The target is a universal stress protein from Spirosoma.

Target sequence: MKKALFITNCSVDSALALRNWAVENKQESIALTVVHPYDLESWELNKQAIKEAKQRAQYQLGSWLELLARLDGPDGWPGTLQTETLMASPRLAATIHLLLRTYDYVVVEDPWNQTPLVSAELLRRSGAQLCPLAESAGVLR

Starting binder sequence: RSLAEIAREIREVLRETDDPDLRDIDRVSFEKDDDGDKYVVLKSPGSRIAYFVEIDDDEYAALA

The predicted pose of the binder on its target:
């Protein structure tokens, strides 16, 4: 079973992007890890603030998973789904996961970002293959 | 792989990113809090930013 990493901001767009990727890969059984990175806007970090931010992020992710379940229809996800929250930026979350775990794929929702989520060096060190999400392949010609 | 090797690899990858907030990170450590939660802790003294990236018990045990 192939392992895939997906980093979400818990937006509707990210749920749609993931669903489209799942449809394109429905013939492969995939163990998917979905990570929701969160941060604090405060310069003073303490355990209570971290706990409260984590609780908010977990609530966001739970709501997002309910949205994803409504989008997938009756067949659902053909592999396994694991979710996590991390206090990190998206790039930091990707860096930590790809260096600490083994993934076959890293699925990215924003291929047009001039500062990519996952660098070429990180892909080389981790051995993961980048899977860009094309929201509509015909839009980009 | 040791904790020191992983911490060094994280710093190397972060220094190659185009994100200046991540490039300023110069300390990476692995910590456990009083509740038993485990973290990768990344510090950027220039920006006065600390990131606490929670990791699970299996990840921490593999590094320890």
């Amino acid at each position: 079973m192939k392992k895939a990493l997906f980093i979400t901001n818990c937006s509707v767009d990210s749920a749609l992007a993931l669903r489209n990727w799942a449809v394109e890969n429905k013939q492969e059984s995939i163990a998917l890890t979905v990570v929701h990175p969160y941060d604090l806007e405060s310069w003073e970090l303490n355990k209570q603030a971290i706990k409260e931010a984590k609780q908010r992020a977990q609530y966001q992710l739970g709501s997002w998973l309910e949205l994803l379940a409504r989008l997938d229809g009756p067949d659902g996800w053909p592999g396994t789904l694991q979710t996590e929250t991390l206090m990190a930026s998206p790039r930091l979350a990707a860096t930590i996961h790809l260096l600490l775990r083994t993934y076959d794929y890293v699925v990215v929702e924003d291929p047009w970002n001039q500062t990519p989520l996952v660098s070429a060096e990180l892909l080389r060190r981790s051995g993961a293959q980048l899977c860009p999400l094309a929201e509509s392949a015909g839009v980009l010609r | 792989r040791s904790l020191a090797e992983i911490a060094r690899e994280i710093r190397e990858v972060l220094r190659e990113t185009d994100d200046p907030d991540l490039r300023d990170i110069d300390r990476v450590s692995f910590e456990k809090d009083d509740d038993g939660d485990k973290y990768v802790v990344l510090k950027s003294p220039g920006s006065r930013i600390a990131y606490f990236v929670e990791i699970d018990d299996d990840e921490y045990a593999a590094l320890a």

All structures here are computed, and every statement about binding is a prediction drawn from a modeled interface, not a measurement.

The first candidate carries I10V+F52L, and predicted affinity falls. In the starting binder, I10 on helix 1 rests against the target's L99, while F52 on strand 3 covers target residues L45, I50 and M87. Both mutations shrink a nonpolar side chain, but the candidate cannot be placed reliably, so neither can be singled out. The starting design remains the incumbent.

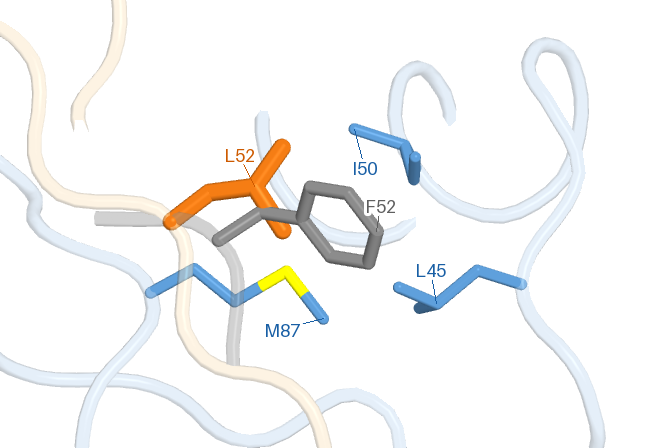
F52L beside target L45, I50 and M87, with the old side chain in gray, the new one in orange and target residues in blue. In every panel, a dashed line is a polar contact in that particular model; some don't hold up in repeat predictions, and the text doesn't count them.

V13L+A50I is expected to reduce affinity and is set aside. The binder's V13, on helix 1, nestles among target T95, L99, L122 and R125, and its loop residue A50 grazes target M87. Both positions gain bulk, though without a dependable model any crowding is conjecture.

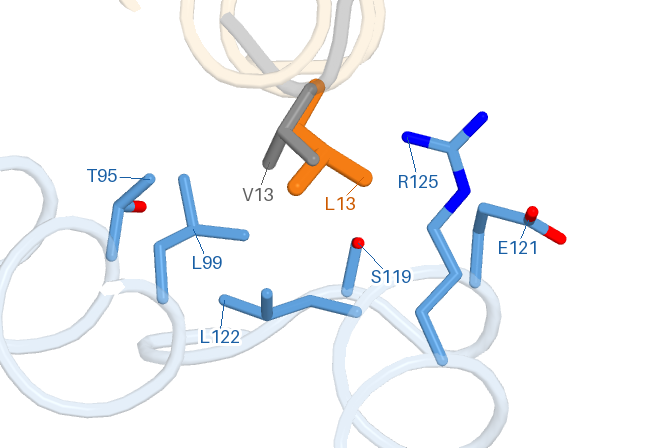
V13L with target T95, L99, E121, L122 and R125.

With E12R, predicted binding is reduced, and the incumbent stays. E12 on the binder's helix 1 forms a salt bridge with target R125. The variant's placement is uncertain, but arginine would plausibly turn that attraction into repulsion.

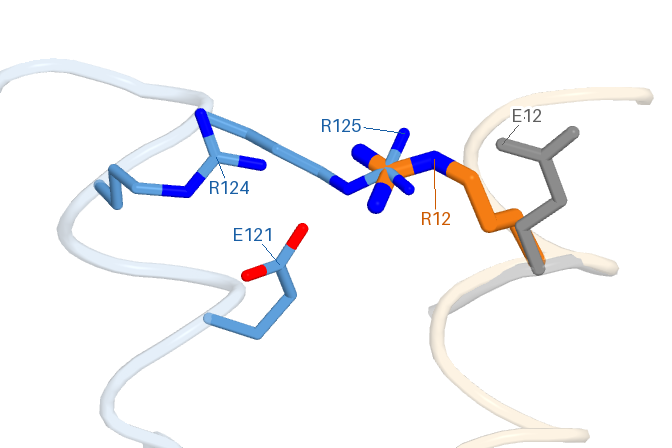
E12R laid onto the earlier design's pose, near target E121, R124 and R125.

D18P+Y51F+F52L is predicted to boost binding and becomes the incumbent. In a binder loop, D18 only brushes target T115, whereas P18 lies against both T115 and R91. On strand 3, F51 keeps the tyrosine's contact with target L92, and L52 retains M87 while giving up L45 and I50. Binder L22 also gains target L92, as binder L14 loses T95. Proline may stiffen the loop and a ring without its hydroxyl may better suit L92, but the mutations share the credit.

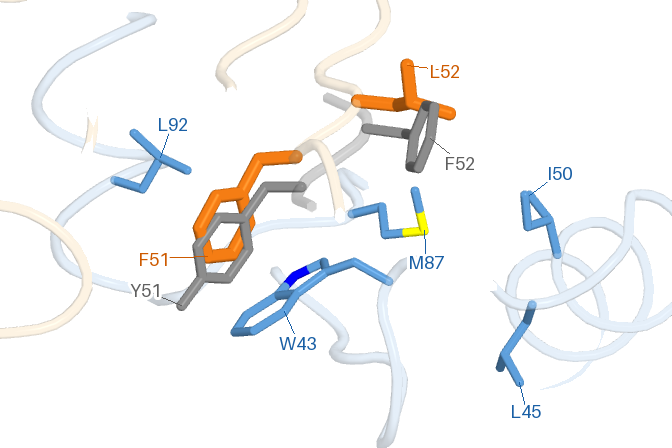
F52L and Y51F with target W43, L45, I50, M87 and L92.

Predicted affinity rises with I6L+V13L+V40L, and all are carried forward. On binder helix 1, L6 keeps target L100, and the longer L13 exchanges T95 for E121 and R125 while holding L99 and L122. Binder L40, on strand 2, makes only light contact, as the valine did. Binder L52 gains a backbone hydrogen bond with target M87, pairing it with a target strand. Since V13L also appeared in a losing candidate, its value may depend on the accompanying residues.

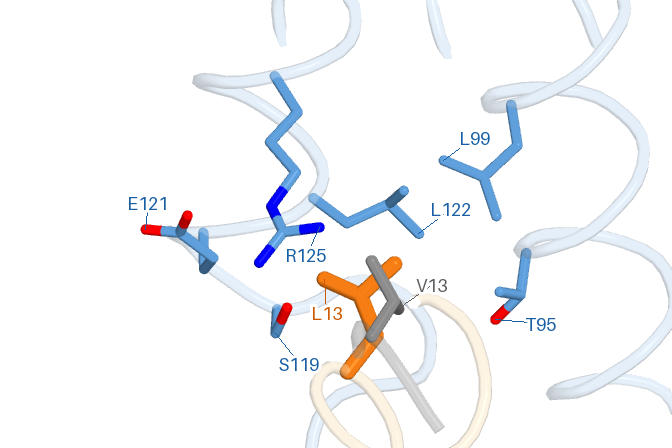
V13L among target T95, L99, S119, E121, L122 and R125.

E9S+L13M+K43H is predicted to diminish binding. On binder helix 1, S9 touches target L99 and hydrogen-bonds to R125, both only skimmed by E9 in this model. M13 gains target T95 but loses R125, and binder position 43, on strand 2, loses its faint contact with target W43. The contacts do not clearly explain the drop, although methionine's flexibility could carry a cost. The incumbent holds.

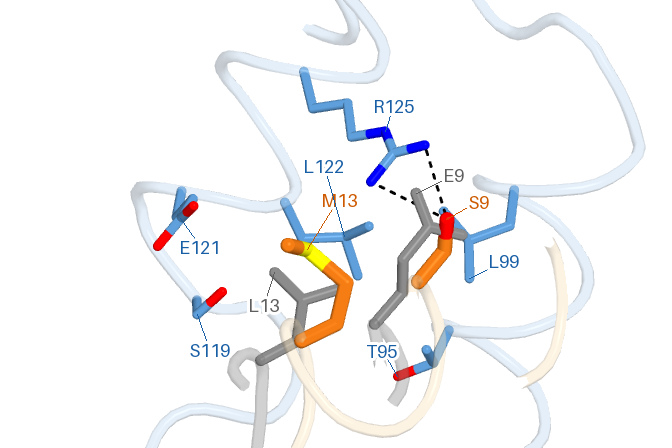
L13M and E9S near target T95, L99, E121, L122 and R125.

I49H is expected to enhance affinity, making a new incumbent. This binder loop position shifts from grazing target E41 and S42 to grazing W43. Elsewhere, binder Y39 gains a hydrogen bond to target K54, while contacts with target T115, R91 and L92 are lost. Histidine may suit this partly polar loop better than isoleucine, but its slight contact hardly accounts for the gain.

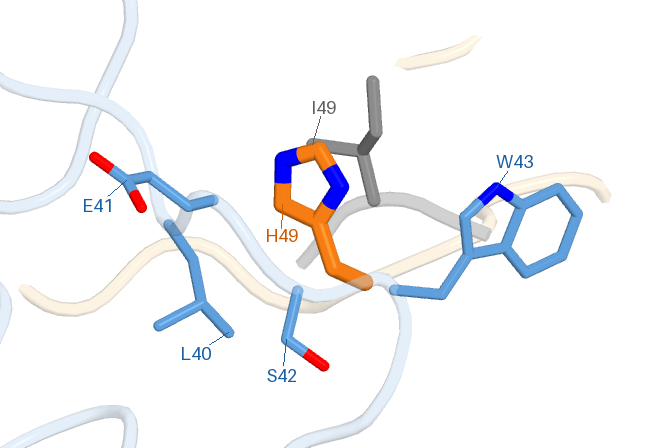
I49H beside target L40, E41, S42 and W43.

D56T leaves predicted binding essentially unchanged and is not kept. The binder's loop aspartate has no consistent partner, and threonine only just reaches target R101, so the position seems peripheral.

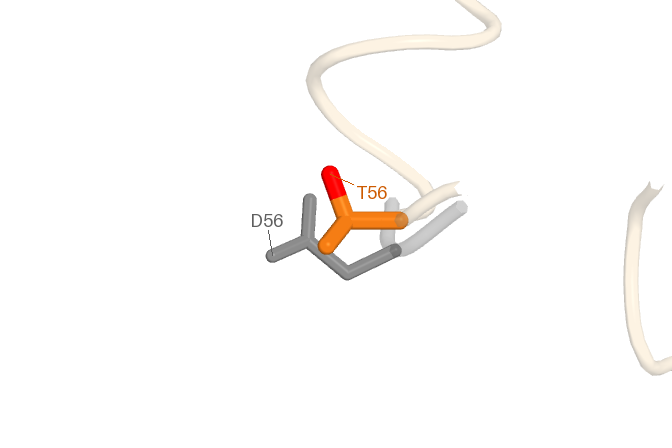
D56T, with no target residue close enough to draw.

For I10L+L13I+L52V, predicted affinity falls, leaving the incumbent in place. Binder L10 preserves the contact with target I96, but I13 loses T95 and E121. V52 trades target I50 for L45 and loses the backbone hydrogen bond to M87. Side chains that branch next to the backbone may fit positions 13 and 52 less well than leucine, though neither mutation is isolated.

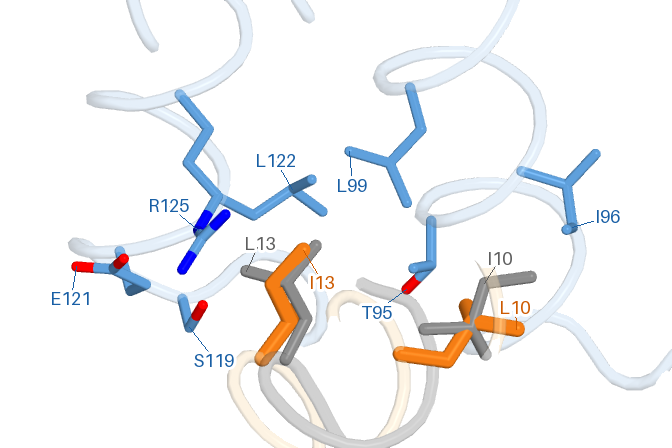
L13I and I10L with target T95, I96, L99, E121, L122 and R125.

Predicted binding is reduced by E12R+V53I, which is dropped. Binder R12 finds a salt bridge with target E121 but sits close to the like charge of R125, the glutamate's former partner. Neighboring binder L13 loses target T95 and R125. On strand 3, I53 meets target L86 and I96 just as valine does, so the charge reversal, already unfavorable alone, is the likelier cause.

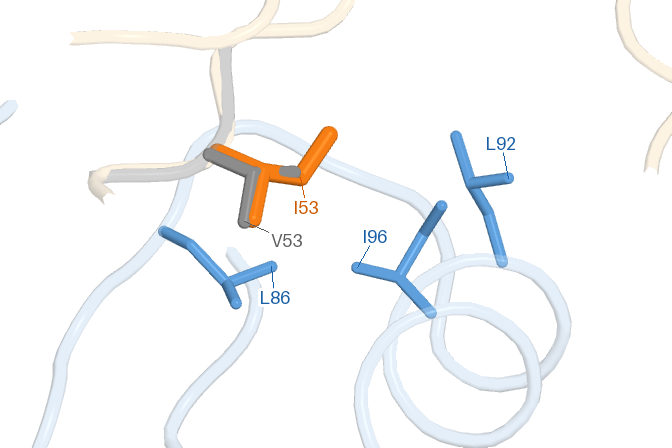
V53I beside target L86, L92 and I96.

S47R+E54P is predicted to boost binding and takes over as the incumbent. The binder's loop residue S47 has no stable partner, whereas arginine reaches target D39 to form a salt bridge. On binder strand 3, P54 gives up the glutamate's salt bridge with target K54, settles against E84 and L86, and keeps the backbone hydrogen bond to R101. Binder L6 and E9 also gain target L99. Either the new charge pair or the rigid proline could drive the gain.

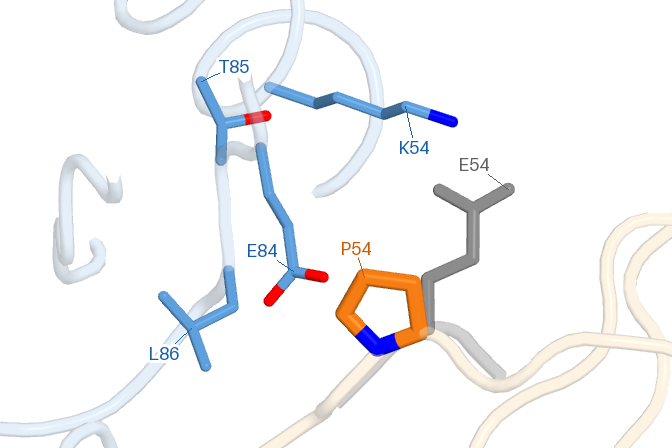
E54P with target K54, E84, T85 and L86.

With E9F+V53G+L63N, predicted affinity falls sharply, and the incumbent stands. The mutations remove binder E9's salt bridge with target R125, strip away the valine that covers target L86 and I96, and make a light helix 3 contact with target L100 polar. No trustworthy complex emerges. Glycine could also destabilize the binder's strand, but the causes cannot be separated.

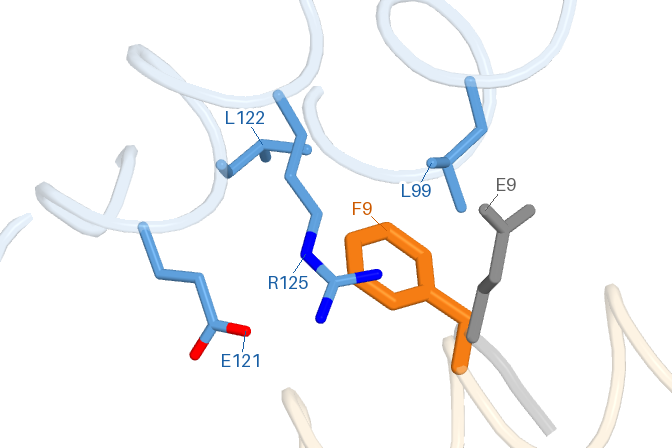
E9F near target L99, E121, L122 and R125.

L6I is expected to reduce affinity greatly and is rejected. Binder L6 lies snugly against target L99 and L100, which isoleucine only skims. Some contacts appear elsewhere, but binder L13, L40 and L42 lose target E121, I96 and L92, respectively. Moving a single branch point seems to change how helix 1 seats, which suggests that the earlier I6L matters in this background.

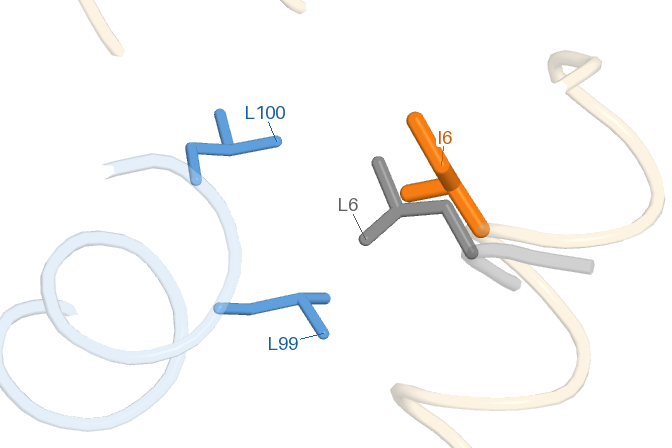
L6I beside target L99 and L100.

L22I+E59I+L63I is predicted to diminish binding severely, so it goes no further. Binder L22, on helix 2, lies against target R91 and L92. On helix 3, E59 pairs with target R101 and L63 brushes L100. The new complex is too uncertain to interpret, but isoleucine cannot supply the salt bridge and is generally less favorable in helices than leucine.

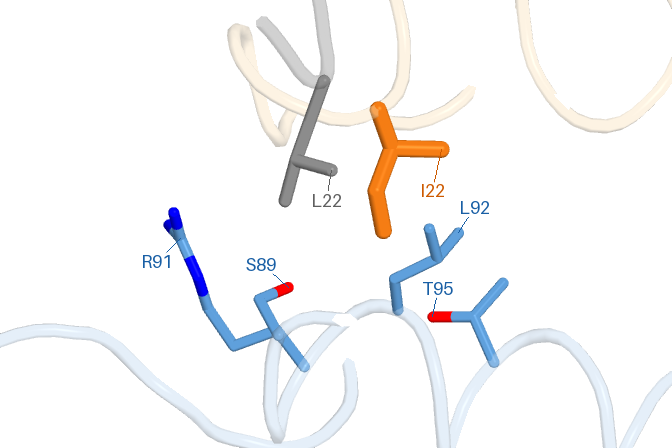
L22I with target S89, R91, L92 and T95.

Predicted binding is about the same with I10V, and the incumbent is retained. Binder I10 rests on target I96, while valine only lightly touches L92, I96 and L99. New contacts from binder I25 to target L92 and binder L63 to target L100 may compensate. In this background, position 10 tolerates a smaller side chain.

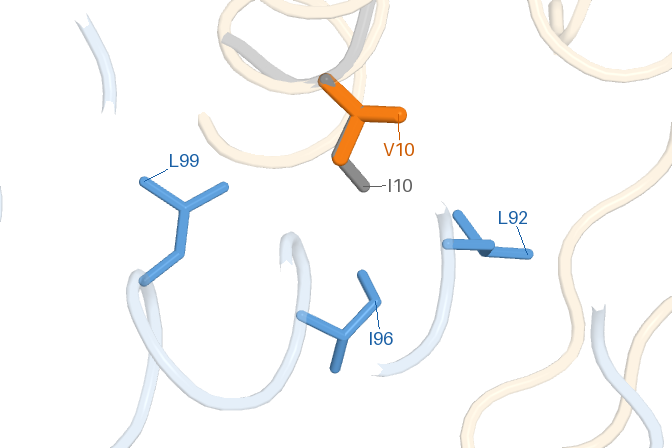
I10V near target L92, I96 and L99.

R1E+D37S+E59D is expected to reduce affinity substantially and is discarded. In the incumbent, R1 hydrogen-bonds to the backbone of target L99, D37 on strand 2 pairs with target K54, and E59 pairs with target R101. The mutations reverse, remove and shorten these charged side chains, respectively. They may weaken several polar anchors together, though no reliable model shows it.

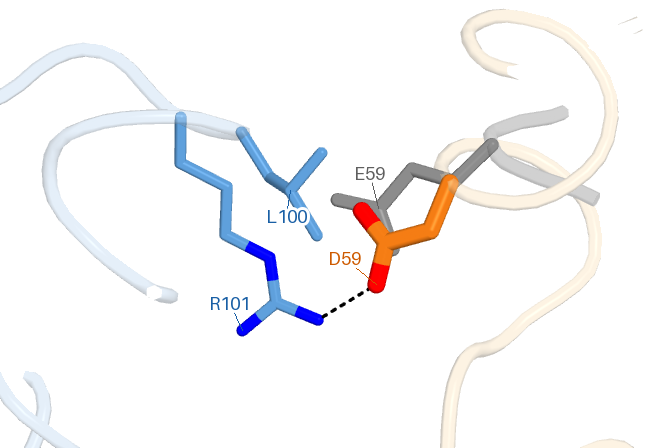
E59D beside target L100 and R101.

For E59D alone, predicted affinity falls, less steeply than in that combination, and the incumbent stays. Binder D59 still forms the salt bridge with target R101, but binder P54 loses its backbone hydrogen bond to that residue. The shorter acid may hold the arginine where it cannot serve both partners.

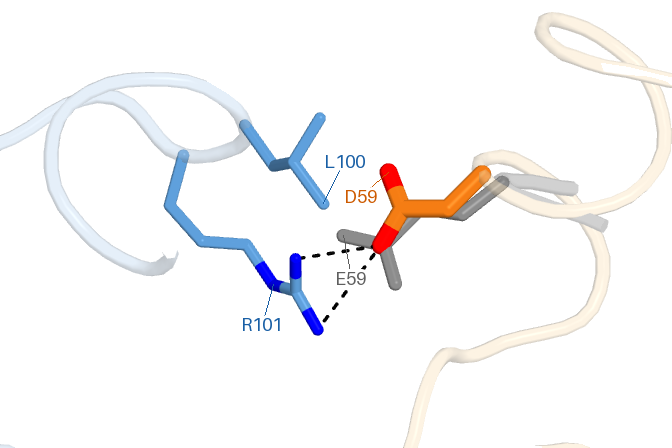
E59D on its own, with target L100 and R101.

Predicted binding is greatly reduced with F51L+L63Y, which is not adopted. Binder F51 lays its ring against target A88 and L92, and L63 sits at the fringe near target L100. Leucine may underfill the first site or tyrosine crowd the second, but the candidate has no convincing placement to decide between them.

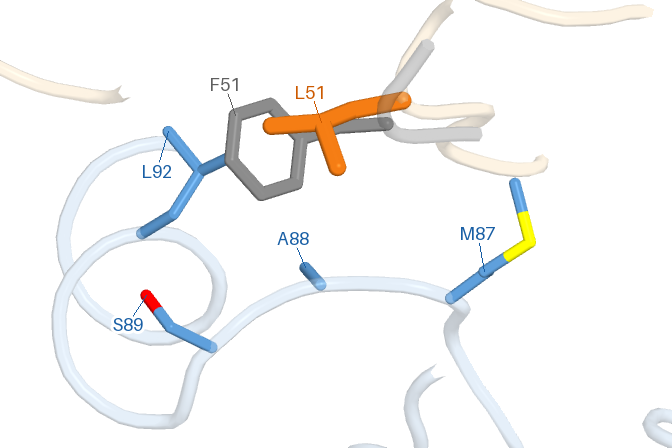
F51L with target M87, A88, S89 and L92.

The best design is the incumbent set by S47R+E54P. It carries I6L+V13L+D18P+V40L+S47R+I49H+Y51F+F52L+E54P, its modeled interface is confident, and its predicted binding is far better than the starting binder's.

Final binder sequence: RSLAELAREIRELLRETPDPDLRDIDRVSFEKDDDGDKYLVLKSPGRRHAFLVPIDDDEYAALA

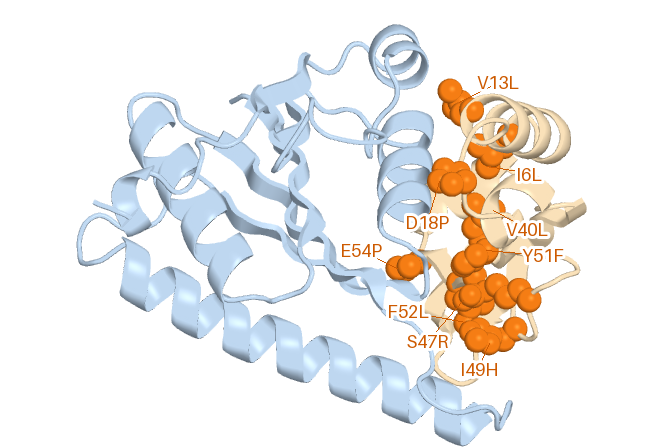
The final complex, with the target in pale blue, the binder in pale orange and side chains that differ from the start as orange spheres.

The predictions favor a binder that covers the target's nonpolar helical face, from L92 and I96 to L99, L100 and L122, with closely fitted side chains. That means leucine at binder position 6 above all, with leucines at 13 and 22, phenylalanine at 51 and valine at 53, although these were mostly tested in combinations. Position 10 accepts isoleucine or valine. Along the target's E84 to M87 strand, the favored design pairs its backbone through L52 and adds proline at 54.

Around this core, the models favor complementary charges: binder E9 and E12 facing target R125, binder D37 facing target K54, the full reach of binder E59 toward target R101, and binder R47 facing target D39. Histidine is preferred to isoleucine at binder position 49, and in the final model it hydrogen-bonds to target D39 and touches target L40, L45 and M87. The predictions argue against a positive charge at binder position 12, isoleucine at 6, aspartate at 59, and removing several polar or nonpolar anchors at once.